The target was 6,7-dimethyl-8-ribityllumazine synthase from bacteria.

Target sequence: MKTTVDTSGLPRIERPRAIHILCSKWYPELVRSLTTTCEKVLRANGFTDVITHTLPGSLELPLAARDLLAEDREHAIDAIICFGVIVKGETYHFEMISNECIRGLGDVMHEFRRPVIVEVIPVTDIAHAAVRAADDEYNKGIEAAVAAIEMIAWRRRVTRT

Starting minibinder sequence: NLSEEEAEKEFYKAYKRLDEAYEKLEDDGGDDDEFDSDEEYEEARREFFKRAAKYEKALEKNQ

This is the structural model for those sequences.
Amino acid sequence: MKTTVDTSGLPRIERPRAIHILCSKWYPELVRSLTTTCEKVLRANGFTDVITHTLPGSLELPLAARDLLAEDREHAIDAIICFGVIVKGETYHFEMISNECIRGLGDVMHEFRRPVIVEVIPVTDIAHAAVRAADDEYNKGIEAAVAAIEMIAWRRRVTRT
Amino acid sequence: NLSEEEAEKEFYKAYKRLDEAYEKLEDDGGDDDEFDSDEEYEEARREFFKRAAKYEKALEKNQ
């Protein structure tokens, strides 16, 4: 199901820190569209330090996120945003890869208590991922950026960080 | 008004063309000096997303 989010009235983040985007190298036409759109929304909302990393696949996203946060001793990263596309029938272990990716990213988020936004898209046909990566208001890069901004604002308010 | 089978065929044809156009752009290092390659990529990209929308709509109709 395609959904949209309201980008008007987003909270203003004082002194935005870095956002790291981690993405799978597979299906680069889709993932690039997601990351480019996400970056545009972030920059329009004051995040000038946006770094994109391309990794061998979705299974590598949890370790990459963990290493970034473990090495971030000065708390210079406000959030991590992850993108990937996993297509059933093109990978024998579709459900295992999808579940381990999501579980691993959840563990990292809990371990380091930093927003880790997950837009890894498991689909039964790549067309379902494609419509979520098009150049329109349904692009999931928009939703990911909005979620990151909202989580950063919420956590700064309640945790004084 | 394409049937699901026709929409699927056109989508995967567009996907193959996009993948090929991207490989040409990547092989050139994404250099904008190769004007036709960049324009070819953008046209293939537009067609790909257009066909994706049509194919997904056909999938919804046929459940």

Every structure and binding outcome described here came from computation, and none was measured by experiment.

## Design 1: F49I

The starting binder served as the baseline. F49I replaced a phenylalanine on its helix 3 that lay against target L30, A130, A133 and A134. The mutant was predicted to bind far worse and was discarded. It could not be placed reliably on the target. Alanines have very small side chains, so covering this patch probably took more reach and surface than isoleucine offered.

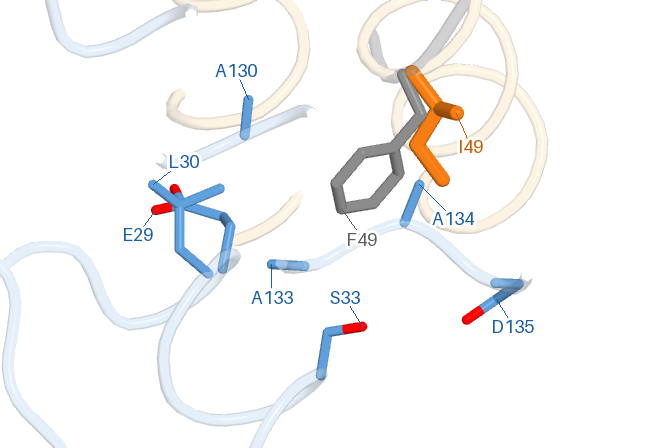
F49I laid onto the baseline pose, with the old side chain in gray, the new one in orange and target residues, including L30, A130, A133 and A134, in blue. Throughout, dashed lines are the polar contacts of just the one model drawn; a bond that most other predictions lack is treated as absent in the text.

## Design 2: F49V

F49V put valine in place of the same ring, which covered target L30 and the three alanines. Predicted affinity fell steeply, and F49 stayed. No dependable bound arrangement emerged. Valine is hydrophobic, but it was likely too short to fill the space left by the ring.

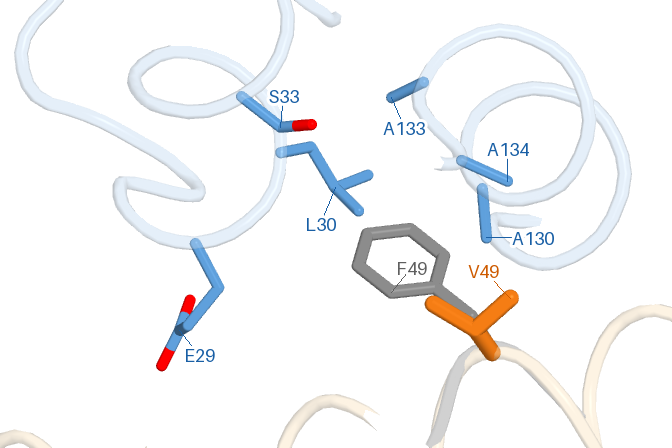
F49V laid onto the baseline pose, near target L30, A130, A133 and A134.

## Design 3: R45Q

Binder R45, on helix 3, formed a hydrogen bond with target S33 and a salt bridge with target D135. With R45Q, the design underperformed the baseline in silico by a wide margin and was dropped. Its position on the target was uncertain. Glutamine can donate hydrogen bonds but is shorter and uncharged, which suggested that arginine's reach, charge or both mattered.

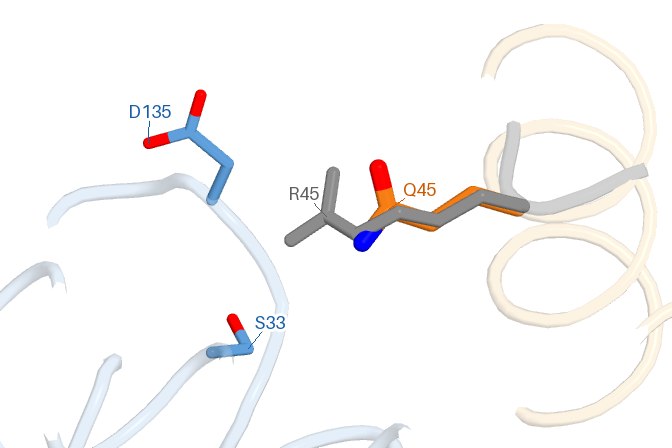
R45Q with target S33 and D135.

## Design 4: D19Q

D19Q changed an aspartate on binder helix 1 that had no consistent contact with the target. Predicted affinity rose, and this design became the baseline. Q19 rested against target E29. The mutation plausibly removed repulsion between two acids while supplying a longer, neutral side chain able to reach the glutamate.

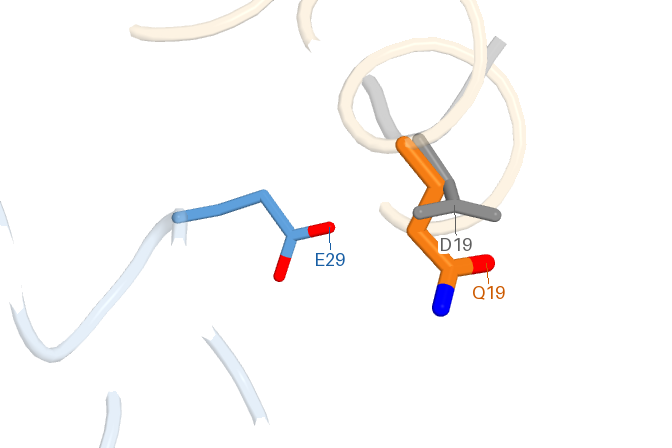
D19Q with target E29.

## Design 5: A52S

A52S added a hydroxyl to an alanine on binder helix 3 that only grazed target A130 and V131. The design was predicted to bind much worse, so A52 was retained. S52 lightly touched those residues and target A127, while binder Y15 gained packing and a hydrogen bond with target E29. These contacts did not explain the loss, although a hydroxyl may have been costly to strip of water in such nonpolar surroundings.

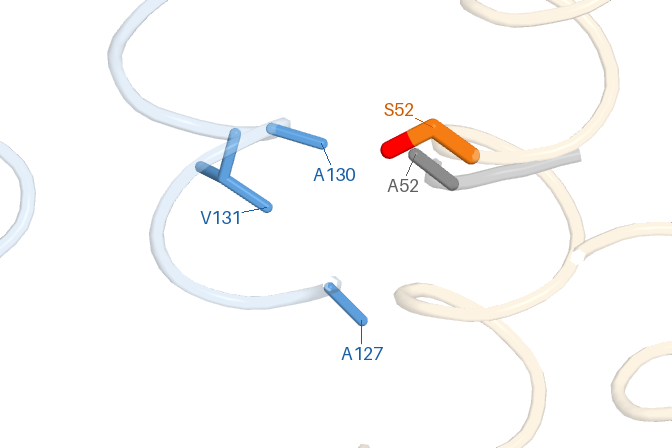
A52S with target A127, A130 and V131.

## Design 6: L25Y

L25Y exchanged a leucine on binder helix 1, in marginal contact with target R32, for tyrosine. Predicted affinity was essentially unchanged, and the mutation was not adopted. Y25 formed a hydrogen bond with target R32. Elsewhere, binder Y15 met target E29, and binder L59 met target D125 and H128. The added contacts apparently brought no net benefit.

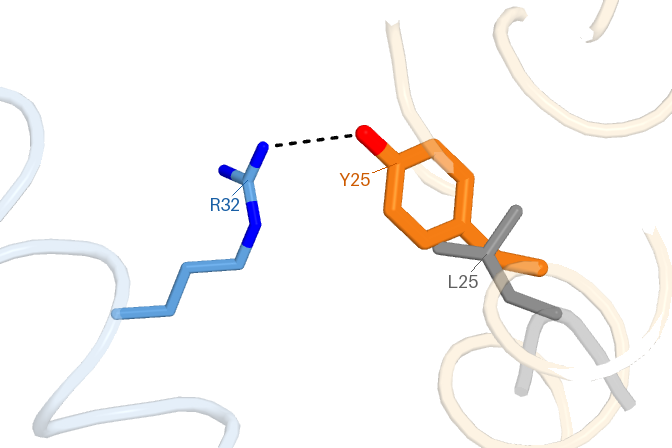
L25Y with target R32.

## Design 7: F11T

On binder helix 1, F11 sat against target I126 and A127, and F11T replaced it with a small polar residue. The mutant heavily underperformed in silico and was set aside. No trustworthy model of the complex resulted. Loss of the ring's broad hydrophobic contact was the likely cause.

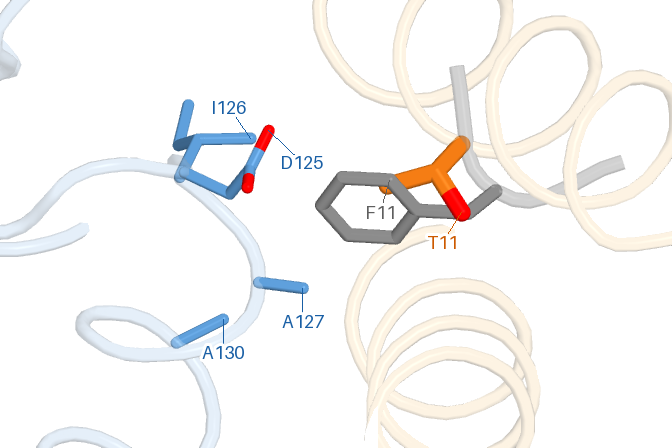
F11T with target D125, I126, A127 and A130.

## Design 8: F49L

F49L substituted leucine for the binder ring that spanned target L30, A130, A133 and A134. A large fall in predicted affinity left the baseline in place. The binding geometry was unresolved. With three aliphatic replacements faring alike, the patch appeared to need the size or flat face of phenylalanine as well as its hydrophobicity.

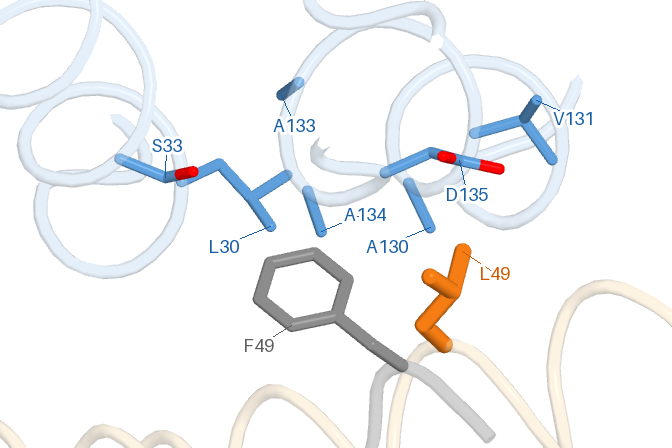
F49L among target residues including L30, A130, A133 and A134.

## Design 9: E56R

E56R reversed a charge on binder helix 3, where E56 had a hydrogen bond to target H128 and leaned on H128 and V131. The design was predicted to bind far worse and was rejected. It had no well-defined placement on the target. A long, positive side chain may have been hard to accommodate near target R132, which had formed a salt bridge with E56 in the starting design.

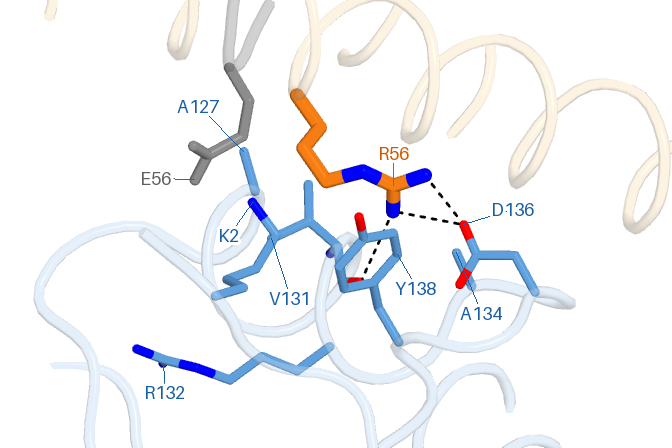
E56R among target residues including A127, V131 and R132.

## Design 10: Y41E

Y41E introduced an acid on binder helix 3 where tyrosine had brushed target E29 and R32. Predicted affinity fell sharply, and Y41 was kept. E41 made no lasting target contact, and binder R45 lost its salt bridge to target D135, although binder Y15 gained a hydrogen bond and packing with target E29. The tyrosine may have helped position R45, or the new charge may have been unwelcome near the target's acids.

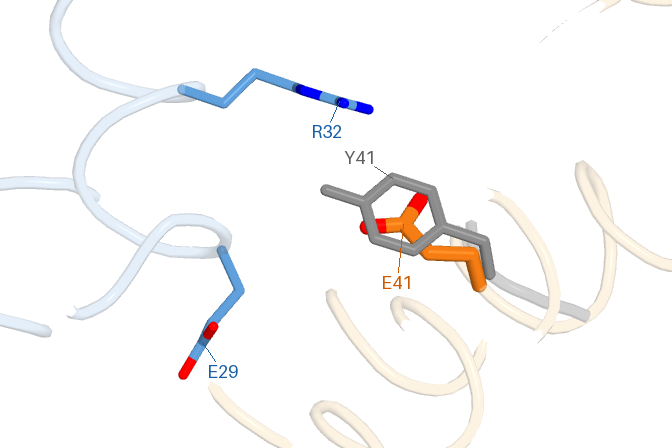
Y41E with target E29 and R32.

## Design 11: R45I

R45I placed a branched hydrocarbon where the binder's arginine had engaged target S33 and D135. This design greatly underperformed the baseline in silico and went no further. Its bound position could not be established. Isoleucine's side chain can form neither a hydrogen bond nor a salt bridge, and together with R45Q the result pointed to a need for a long, positive donor.

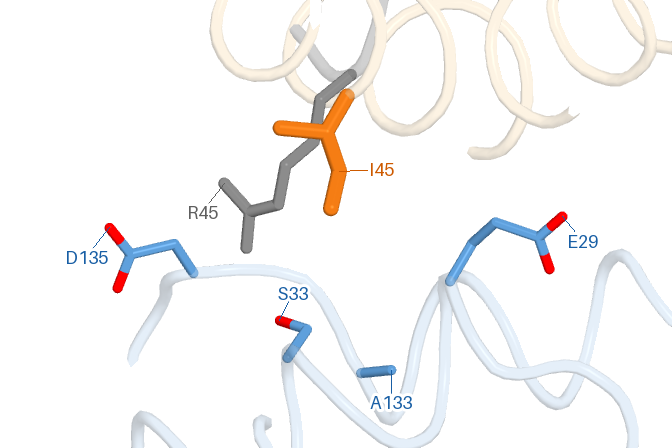
R45I with target E29, S33, A133 and D135.

## Design 12: Y12E

Binder Y12, on helix 1, formed a hydrogen bond with target D125 and lay against target I126. The Y12E mutant was predicted to bind worse, and the baseline stood. E12 had no persistent contact with the target. Glutamate probably suited neither neighbor, lacking a ring for I126 and sharing the charge of D125.

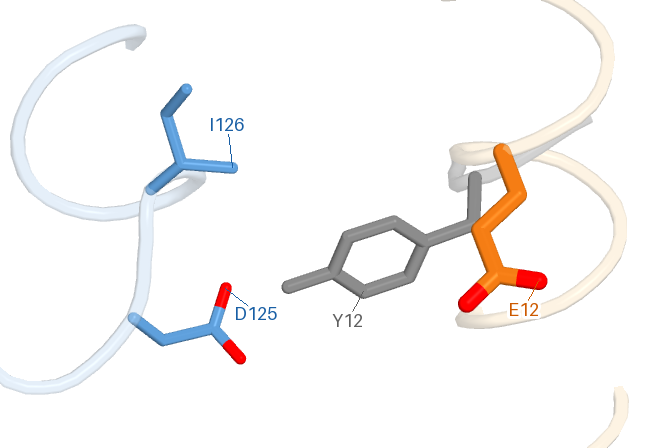
Y12E with target D125 and I126.

## Design 13: F11V

F11V swapped the binder ring that touched target I126 and A127 for a small nonpolar side chain. Predicted affinity fell far below that of the baseline, so F11 remained. The modelled complex was too uncertain to read contacts from. Because valine fared like the similarly shaped threonine, lost aromatic bulk seemed a better explanation for both than polarity.

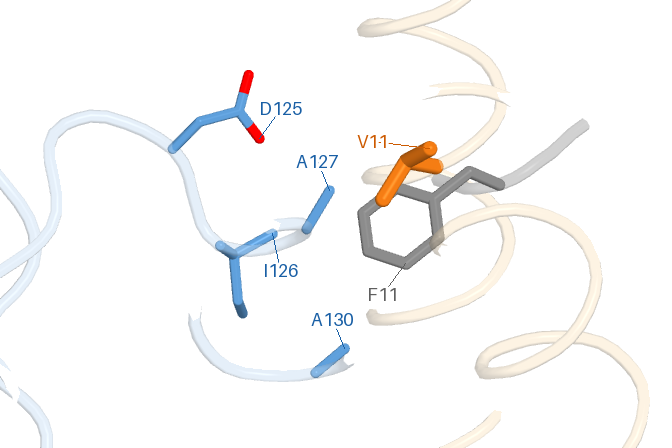
F11V with target D125, I126, A127 and A130.

## Design 14: Y22F

Y22F removed the hydroxyl from a tyrosine on binder helix 1 that contacted target P28, E29 and R32. The design performed about as well as the baseline in silico and was not carried forward. F22 still lay against P28 and E29 but no longer against R32. The hydroxyl and that extra contact therefore seemed to contribute little.

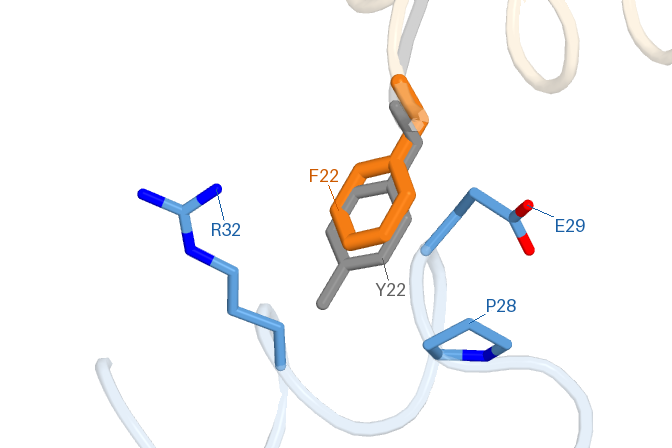
Y22F with target P28, E29 and R32.

## Design 15: E56V

E56V put valine in place of the binder glutamate that touched target H128 and V131 and formed a hydrogen bond with the histidine. The mutant was predicted to bind better and became the baseline, with D19Q retained. V56 gave up the hydrogen bond but nestled against target A127, H128 and V131. A compact nonpolar group probably matched this surface better than either glutamate or arginine.

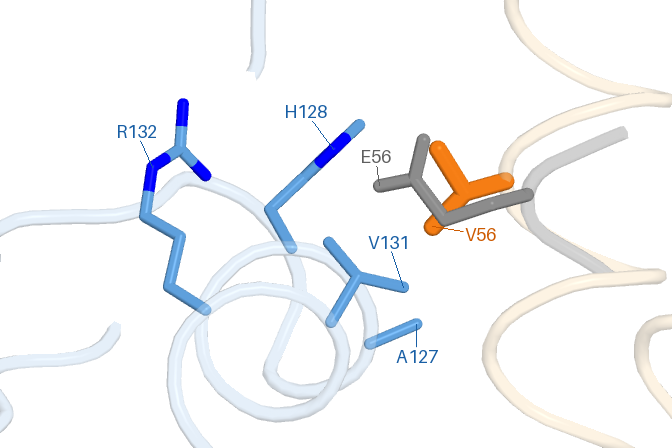
E56V with target A127, H128, V131 and R132.

## Design 16: A44V

A44V enlarged an alanine on binder helix 3 that had no regular contact with the target. Predicted affinity rose, and the mutation joined the baseline. V44 also stayed clear of the target, but on binder helix 2, D32 and D36 gained salt bridges to target R32, and F35 settled against that arginine. The effect was presumably indirect, perhaps a change in the binder's internal packing that repositioned helix 2.

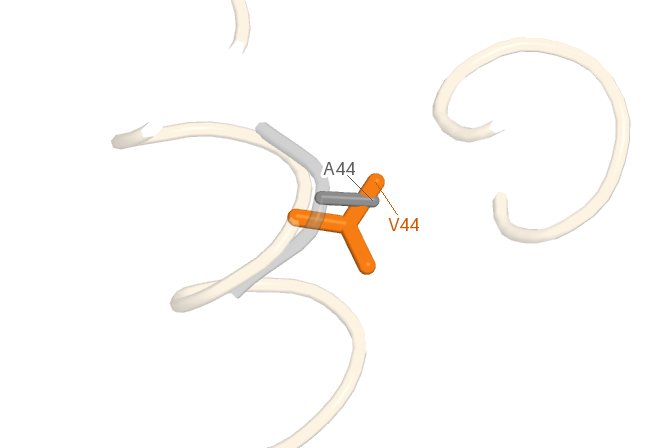
A44V, with no target residue close enough to be drawn.

## The resulting binder

The best design overall was design 16, carrying D19Q+A44V+E56V. It was predicted to bind far better than the starting binder, and its interface was modelled with confidence.

Final sequence: NLSEEEAEKEFYKAYKRLQEAYEKLEDDGGDDDEFDSDEEYEEVRREFFKRAAKYVKALEKNQ

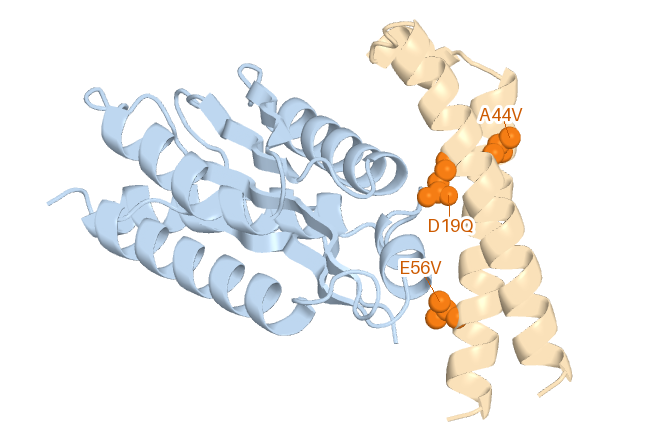
The whole final complex, with the target in pale blue, the binder in pale orange and the side chains changed by D19Q+A44V+E56V as orange spheres.

## What the predictions favored

The predictions favored aromatic rings over the target's nonpolar patches: binder F11 against target I126 and A127, and binder F49 against target L30, A130, A133 and A134. They also favored arginine at binder position 45, reaching target S33 and D135, and tyrosine over glutamate at position 12. Binder Y15, L18, F48 and Y55 contacted the target too, but their importance went untested.

The gains in predicted affinity came from neutral glutamine at binder position 19 near target E29, compact valine at 56 beside target A127, H128 and V131, and valine at 44, which coincided with helix 2 engaging target R32. Binder position 22 accepted tyrosine or phenylalanine, and position 25 leucine or tyrosine.

The binder changes to avoid, according to the predictions, were smaller nonaromatic residues at 11 or 49, uncharged replacements at 45, serine in place of alanine at 52, arginine at 56, and glutamate at 12 or 41, near the target's own acids.